# Substitutions in a minibinder against a Galactobacter valiniphilus SRPBCC protein

The target is an SRPBCC domain-containing protein from Galactobacter valiniphilus, possibly just one domain of it.

Target sequence: MDPLFSHAPEPSATPEPAPAAPAASESLTLPLAPEQAAEAVIDYLHLWWPAASVLEAQDAAGAHLWWDAEGFGAELEDGHALQLAETTEWEWPDGASLRVLAGPAEGATLTMRASGGPEGTLLAIAGDPELVREVSVSFARFMGISN

Starting binder sequence: SRREEYYIYFDEGFGFVDEDSFQERFRQYAYLFPNLSPEELVRNFLYAYFLNNKFGEDTELDITIEKADGYTIAHVDIDGEEFEVRVDIEEEPP

Predicted starting complex, target first:
């Protein structure tokens, strides 16, 4: 059967224009299974999320932080919830993304993705360069690994 | 003999920390890292907790672990101010 396409003999494809990508990326190798890594990110968010990123609500030090499919926020001591970011993608245990709603980092995005590998779980952290750096340092510290 | 009986006690001076919440967070941390020694659990948890939740990179945080019969004491120095965190690791008697 002959395809009727004008499938020209072009061994190299014509490159597509790429969108601007001002994102940074980091990766951490975790000594955890992917499900455990996802739990560490989400269930223990309040233990590792960098305090500087929540400083627009500086009185929220020690606040309970949460991240789920609907959003990312803090529960203040008086019981009021403060949404700090919105969730733009939620596919745990594979990954999730957020966009910061207020403060100096307003509009910044962050994606965290976990995938299994031969040395454990690779956690890829991508997005706004300063947020990626802060999150990577804080999470590596939480995990007790080099950053 | 189980490692699930961790009790954390603070000296006064850490009024910004809810001790019950701290205790629960440490137990959760210990579940994540079942292969760490008690000293490693305490050191790593305290470093992450204080630096991630309270202070930036300019903070001088020093943690010295002392192991005693049936418990671990972390001597925490934050910018020259010392605290003790005591972690009881033994299973409670029946």
């Amino acid at each position: 059967m002959d395809p009727l396409f004008s499938h020209a003999p072009e061994p190299s494809a014509t490159p597509e224009p790429a969108p601007a990508a001002p994102a940074a990326s980091e990766s951490l190798t975790l000594p955890l299974a992917p499900e455990q890594a996802a739990e560490a990110v989400i269930d223990y968010l309040h233990l590792w999320w960098p305090a500087a990123s929540v400083l627009e609500a500086q009185d929220a030090a020690g606040a309970h932080l949460w991240w789920d499919a609907e959003g990312f926020g803090a529960e203040l001591e008086d019981g009021h919830a403060l949404q700090l970011a919105e969730t733009t993608e939620w596919e745990w245990p594979d990954g999730a993304s957020l966009r910061v709603l207020a403060g100096p980092a307003e509009g910044a995005t962050l994606t965290m993705r976990a995938s299994g590998g031969p040395e454990g779980t690779l956690l890829a952290i991508a997005g706004d360069p300063e947020l990626v750096r802060e999150v990577s340092v804080s999470f590596a510290r939480f995990m007790g690994i080099s950053n | 003999s189980r490692r699930e009986e961790y009790y954390i006690y603070f000296d006064e001076g850490f009024g910004f920390v809810d001790e019950d919440s701290f205790q629960e967070r440490f137990r959760q941390y210990a579940y994540l890292f079942p292969n760490l020694s008690p000293e490693e659990l305490v050191r790593n948890f305290l470093y992450a907790y204080f630096l991630n939740n309270k202070f930036g990179e300019d903070t001088e945080l020093d943690i010295t672990i002392e192991k005693a019969d049936g418990y671990t004491i972390a001597h925490v120095d934050i910018d020259g101010e010392e605290f003790e965190v005591r972690v009881d690791i033994e299973e409670e008697p029946p």

Every structure and binding outcome here comes from prediction, with no measurements behind it.

## Q28W

Computed binding went down sharply with Q28W. In the parent, here the starting design, Gln28 on the binder's first helix lay against target Tyr44. With tryptophan there, the binder could not be placed reliably. The rigid indole may be too bulky for this spot, but there were no dependable new contacts to confirm that.

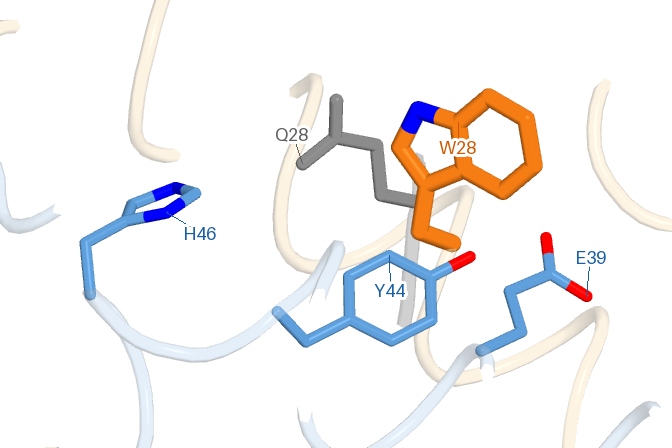
Q28W near target Glu39, Tyr44 and His46, with the old side chain gray, the new one orange and target residues blue. Throughout, dashed lines are the polar contacts of just the one model drawn; the text follows the consensus of the predictions, so the two can differ.

## Q28E and L32F

Together, Q28E and L32F sent computed binding far up. Binder Glu28 traded the glutamine's contact with target Tyr44 for a hydrogen bond to target His46. One helical turn along, binder Phe32 kept the leucine's contacts with target Ala40, Tyr44 and Phe142 and also reached target Leu32 and Glu39.

A carboxylate is a good acceptor for a histidine NH, and a phenyl ring can cover more of a largely hydrophobic patch than leucine, so either could have helped. Binder Arg25 also gained a hydrogen bond to the target Ala63 backbone and binder Tyr29 met target Leu47, while binder Ala48 lost its packing with target Phe142. This mutant became the parent.

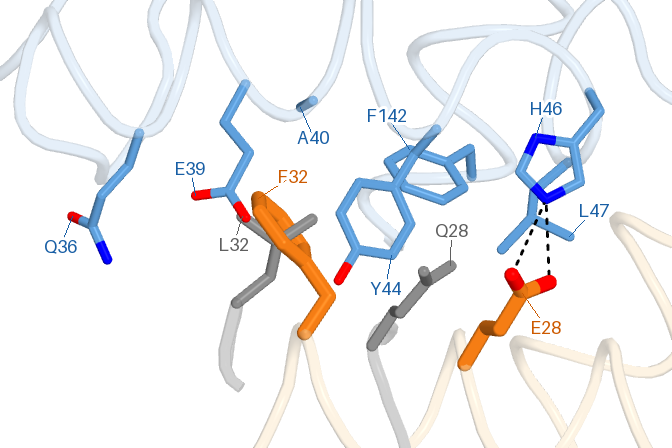
Q28E and L32F beside target Ala40, Tyr44, His46 and Phe142.

## E5R and Y31E

E5R with Y31E left computed binding about level. Binder position 5, on the first strand, had no lasting target contact with either charge. Binder Tyr31, on the first helix, had only grazed target Tyr44, and glutamate found no regular partner. Both positions seemed peripheral, which would explain why such drastic changes were tolerated. The parent was kept.

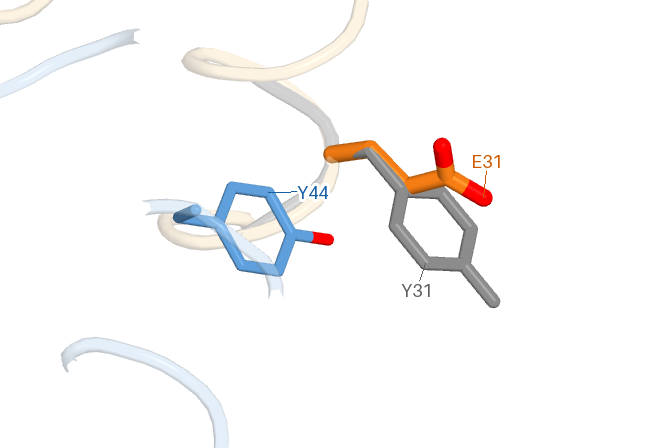
Y31E next to target Tyr44.

## E28M, F32I and E57W

A steep drop in computed binding followed E28M, F32I and E57W, and no trustworthy complex emerged. Methionine removed the binder carboxylate that had bonded to target His46, and isoleucine replaced the ring lying against target Tyr44 and Phe142. Tryptophan added bulk to a binder loop that had only skimmed target Val137 and Arg141. The helix substitutions were the likelier culprits, since they disturbed established contacts.

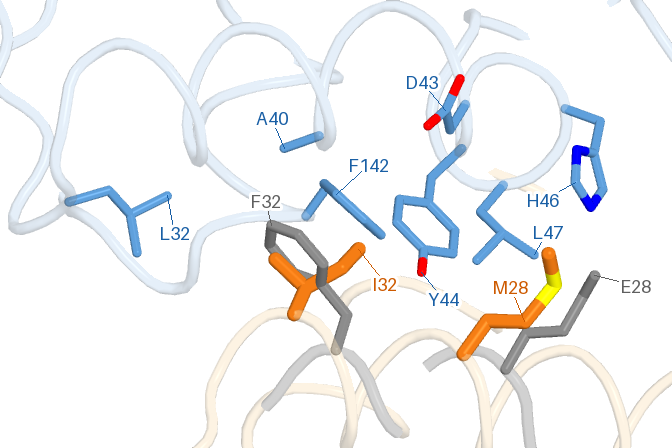
E28M and F32I near target Ala40, Tyr44, His46 and Phe142.

## Y7R, R25A and F33M

With Y7R, R25A and F33M, computed binding fell a long way. Binder strand position 7 stayed clear of the target. On the first helix, binder Arg25 had hydrogen-bonded to the backbone of target His46, Gly62 and Ala63, whereas alanine retained only a contact with target Leu47. In the following loop, binder Met33 still met target Met143 but, unlike phenylalanine, missed target Phe142.

The binder shifted, losing its Glu28 bond to target His46, its Tyr29 contact with target Leu47 and its Phe32 contact with target Phe142. Arginine can donate to several backbone carbonyls at once, so it may have been holding the helix in register, though Met33 could share the blame.

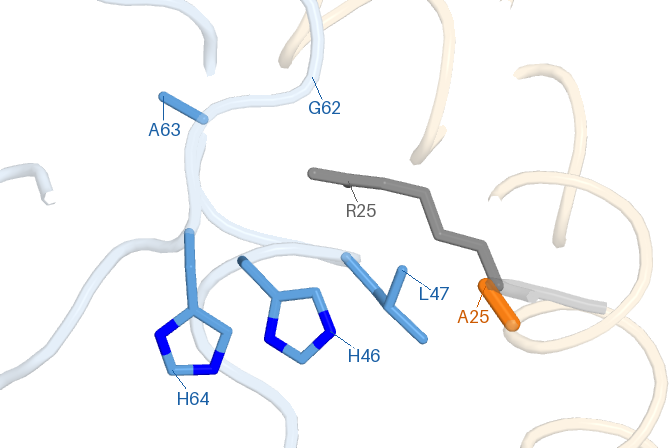
R25A alongside target His46, Leu47, Gly62 and Ala63.

## E28F and N52M

The mutant carrying E28F and N52M went far down in computed binding and had no dependable docking position. Asn52, on the binder's second helix, had hydrogen-bonded to the backbone of target Trp48 and Ser138, with further bonds to target Ser138 and Arg141. Methionine cannot reproduce an amide's donor and acceptor pattern, and phenylalanine at binder position 28 could not replace the glutamate's bond to target His46. Either loss might have been enough.

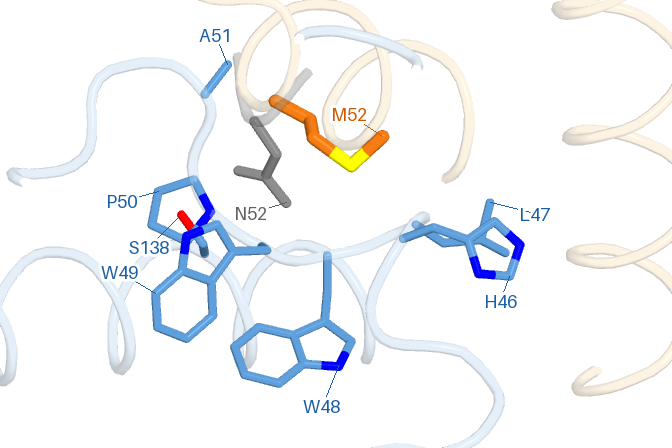
N52M, overlaid on the parent's pose, near target Trp48, Ala51 and Ser138.

## L51M and N52S

L51M and N52S also lowered computed binding greatly, leaving the complex uncertain. Binder Leu51 had rested against target Arg141, and methionine was a fairly conservative replacement. Serine at binder position 52 was still polar, but its short hydroxyl side chain probably could not span target Trp48, Ser138 and Arg141 as the amide had.

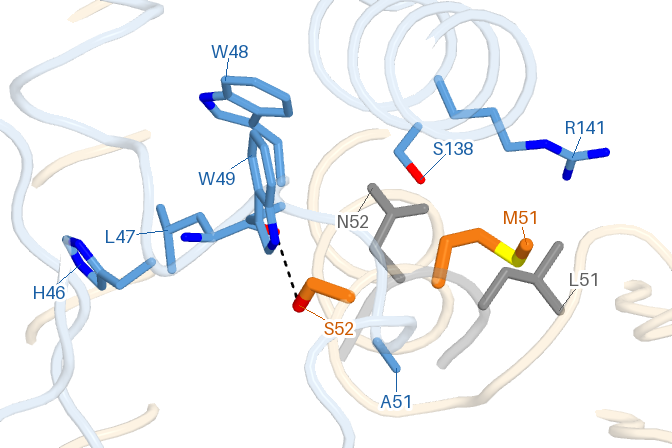
L51M and N52S near target Trp48, Ser138 and Arg141.

## E28D and F32L

Computed binding plunged on making E28D and F32L, with no reliable placement of the binder. Aspartate kept the charge at binder position 28 but was a methylene shorter, perhaps too short for target His46. Leucine gave up the broader reach of binder Phe32. Since the starting design had docked with leucine there, suspicion fell on the aspartate or the combination.

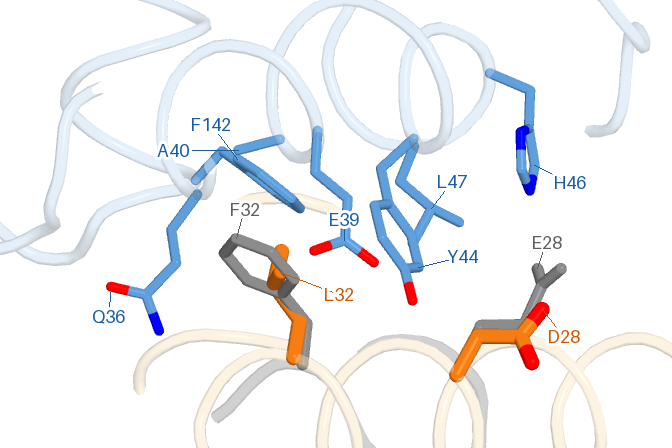
E28D and F32L beside target Glu39, Tyr44, His46 and Phe142.

## Y29D

On its own, Y29D drove computed binding far down, and the prediction settled on no convincing complex. Binder Tyr29, on the first helix, had lain against target Leu47 and Phe142 while hydrogen-bonding to the Phe142 backbone. Aspartate offered neither the ring nor the long reach of the hydroxyl, and putting a charge beside those hydrophobic side chains was probably costly too.

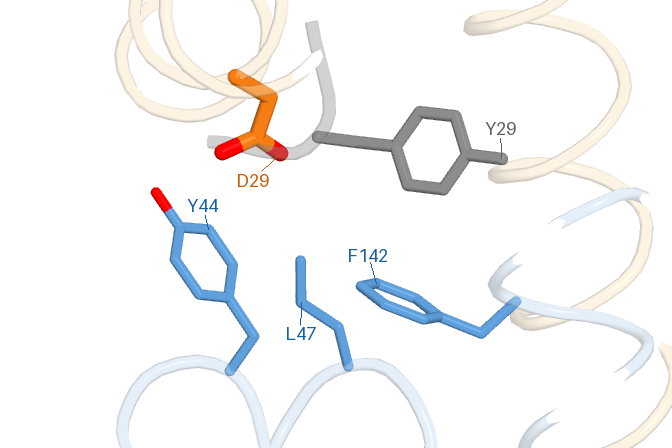
Y29D, superimposed on the parent's pose, with target Tyr44, Leu47 and Phe142.

## R25K, L51F and N52E

Combining R25K, L51F and N52E cut computed binding heavily and left the binding mode unresolved. Lysine preserved the charge of binder Arg25 but lacked the broad guanidinium that had engaged the target backbone. Phenylalanine enlarged the binder side chain beside target Arg141. Glutamate at binder position 52 was longer than asparagine and could not donate side-chain hydrogen bonds, likely a poor match for target carbonyls. The individual effects could not be separated.

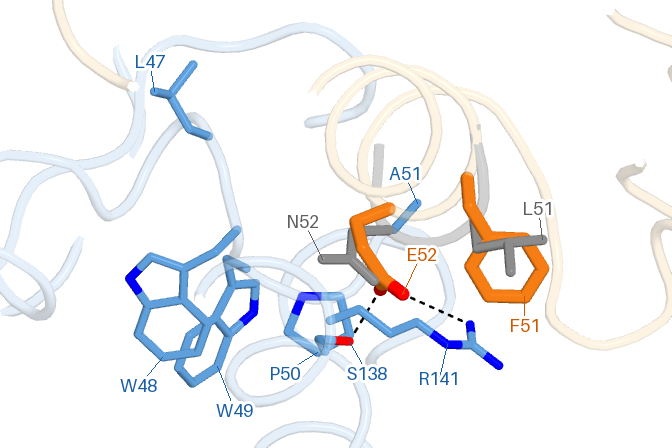
L51F and N52E near target Trp48, Ser138 and Arg141.

## R25D, E28K and E57L

For R25D, E28K and E57L, computed binding was far below the parent's, and no credible pose remained. Both helix substitutions reversed a charge. Binder Asp25 could not donate to the target backbone as arginine had, and binder Lys28 could not accept a hydrogen bond from target His46. Those losses plausibly outweighed putting leucine in the binder loop, which had only brushed the target.

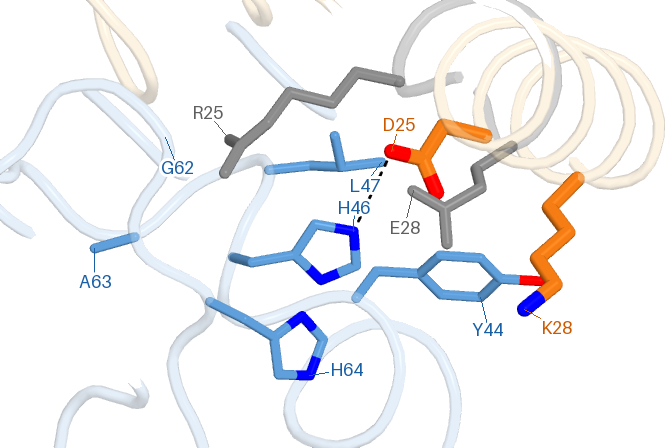
R25D and E28K near target His46, Gly62 and Ala63.

## N52L

N52L alone took computed binding a long way down, with no well-defined complex. Leucine is close to asparagine in size and branching but has no polar side-chain atoms. That pointed to the bonds from binder Asn52 to target Trp48, Ser138 and Arg141 as the important feature. Given the methionine, serine and glutamate mutants, the site seemed to need both the amide and its particular reach.

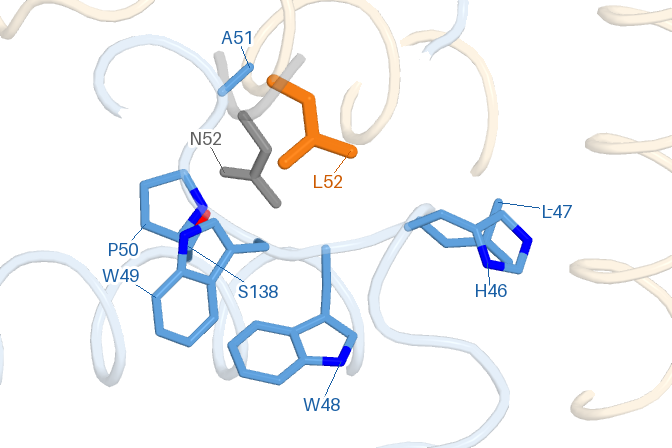
N52L, placed on the parent's pose, near target Trp48, Ala51 and Ser138.

## K54I

Computed binding went up with K54I. Lys54, on the binder's second helix, had made only glancing contact with target Ala51, whereas isoleucine settled against target Ala61 in a short helical stretch. A branched hydrocarbon suits an alanine methyl group, so the added packing may explain the gain. This mutant became the parent.

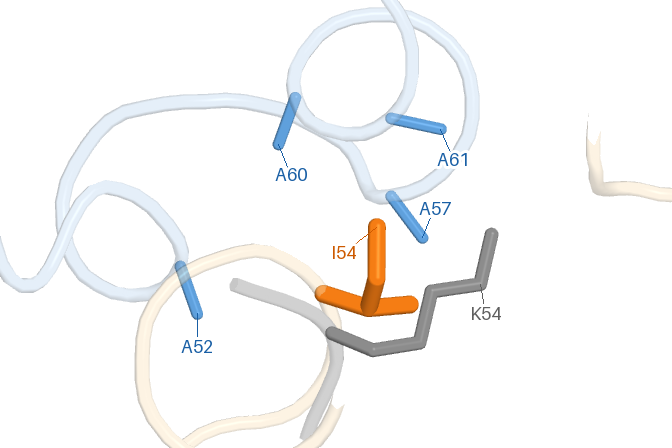
K54I near target Ala52, Ala60 and Ala61.

## F32I and N44Q

Pairing F32I with N44Q brought computed binding down markedly. Binder Ile32 still reached target Tyr44 and Phe142 but lost the ring's contacts with target Leu32, Glu39 and Ala40. Binder position 44, on the second helix, stayed marginal, its faint contact moving from target Arg141 and Gly144 to Met143 and Gly144.

Binder Tyr29 also lost target Leu47, and binder Asn52 lost its bond to the target Trp48 backbone. A like-charge approach between binder Asp18 and target Glu77 disappeared, evidently without compensating. The reduced coverage at position 32 was the most plausible cause.

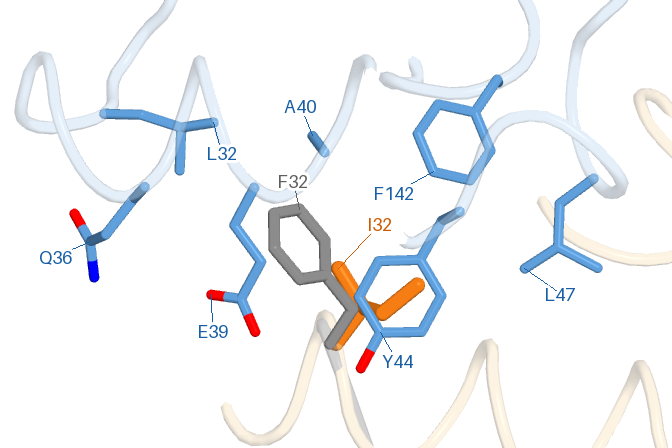
F32I among target Leu32, Glu39, Ala40, Tyr44 and Phe142.

## F33M, Y49F and E57F

A large fall in computed binding came with F33M, Y49F and E57F. Binder Phe33 had contacted target Phe142 and Met143, but methionine only brushed Met143. On the binder's second helix, position 49 grazed target Ala61 with or without its hydroxyl. In this parent, binder Glu57 formed a salt bridge with target Arg141, which phenylalanine exchanged for contacts with target Glu134 and Val137.

Binder Tyr29 also lost target Leu47, and binder Phe32 lost target Leu32 and Glu39. The new loop packing apparently could not offset a missing ion pair and a looser aromatic cluster.

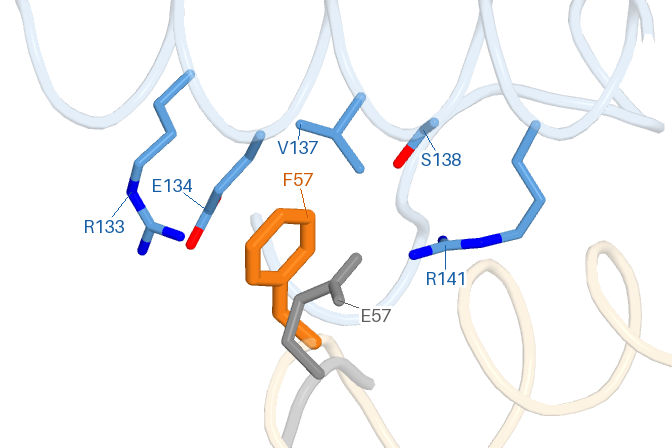
E57F beside target Glu134, Val137 and Arg141.

## A48V, I54K and E57D

A48V, I54K and E57D raised computed binding. On the binder's second helix, Ala48 had scarcely reached target Leu47, Arg141 and Phe142, and the larger valine made firm contact with them. The restored binder Lys54 kept the Ala61 contact and now formed a salt bridge with target Asp59. Binder Asp57 preserved the salt bridge with target Arg141.

Binder Arg25 and Tyr49 also gained packing with target Ala61, and binder Asn52 added a bond to the target Leu47 backbone. Valine may have filled a gap and seated the helix better, but no mutant isolated it. Since isoleucine had beaten lysine earlier, the preference at position 54 may depend on its neighbours. This mutant became the parent.

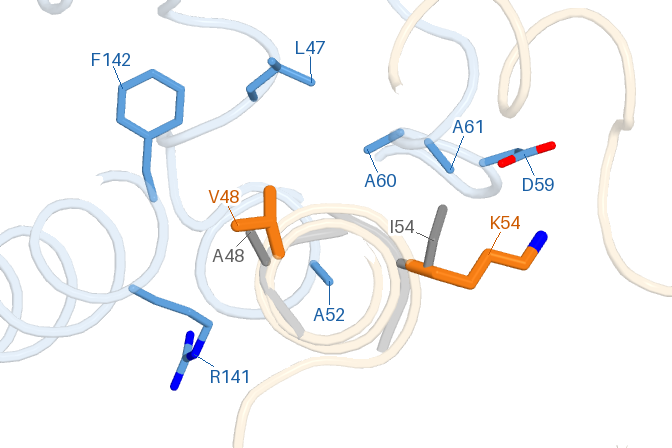
A48V and I54K near target Leu47, Asp59, Ala61, Arg141 and Phe142.

## F33M, L51D and N53Q

Computed binding dropped substantially under F33M, L51D and N53Q. Binder Met33 again kept target Met143 but lost Phe142. Binder Asp51 hardly contacted target Arg141, despite the opposite charge, where leucine had packed against it. On the second helix, binder Asn53 had hydrogen-bonded to the backbone of target His46, Leu47 and Ala61. Glutamine, perhaps too long for that geometry, only skimmed Ala61.

Binder Arg25 lost its hold on target Ala61 and binder Tyr29 lost target Leu47. New contacts from binder Val48 to target Trp48, and from binder Asn52 to the target Trp49 backbone, did not make up the difference.

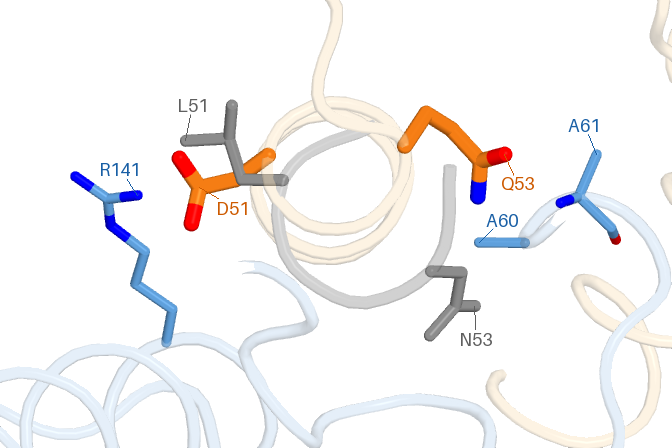
L51D and N53Q near target Ala60, Ala61 and Arg141, with the parent overlaid on the new pose.

## Y29S, F32Y and F33M

Y29S, F32Y and F33M pushed computed binding far down, and the binder's position became unreliable. All three altered binder aromatics that had surrounded target Phe142. Serine and methionine each removed a ring, while tyrosine added a hydroxyl at a largely nonpolar patch. Losing binder Tyr29 might have sufficed, judging from Y29D, so tyrosine at position 32 could not be judged separately.

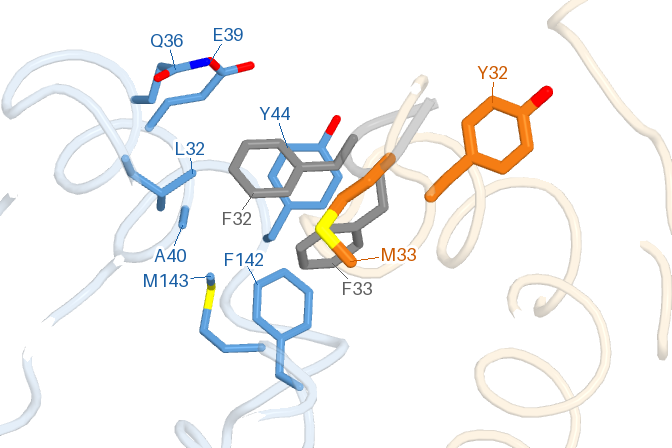
F32Y and F33M, laid onto the parent's pose, near target Ala40, Tyr44, Phe142 and Met143.

## The final design and what the target favors

The best design carried Q28E, L32F, A48V and E57D, with binder position 54 back at lysine. Its computed binding was far above the starting design's, and its interface was predicted with confidence.

Final binder sequence: SRREEYYIYFDEGFGFVDEDSFQERFREYAYFFPNLSPEELVRNFLYVYFLNNKFGDDTELDITIEKADGYTIAHVDIDGEEFEVRVDIEEEPP

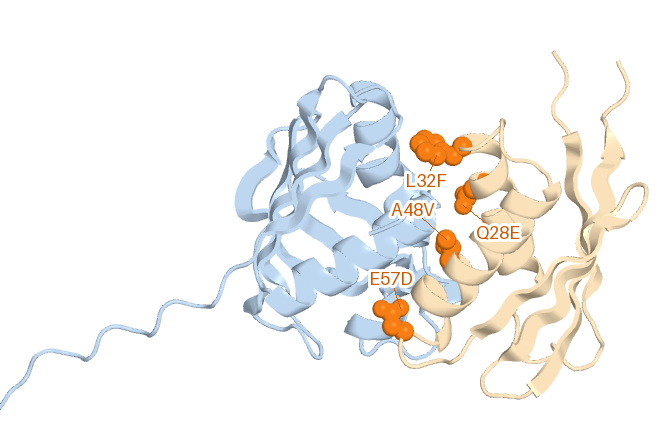
The final complex, with the target pale blue, the binder pale orange and side chains that differ from the start as orange spheres.

The predictions favored a hydrophobic cluster around target Phe142, built from binder Tyr29, Phe32, Phe33 and Val48 and extending to target Tyr44, Leu47 and Met143. They also favored closely matched polar groups: binder Arg25, Asn52 and Asn53 for the target backbone, and binder Glu28 for target His46. Around these, binder Leu51 and an acid at position 57 suited target Arg141, while position 54 could use isoleucine against target Ala61 or, in the final context, lysine paired with target Asp59.

Single substitutions gave the clearest warnings: avoid tryptophan at binder position 28, aspartate at 29 and leucine at 52. Combined mutants also argued, less directly, against removing the rings at 32 and 33 or changing the length or charge of the polar anchors. Binder positions 5 and 31 appeared tolerant of change.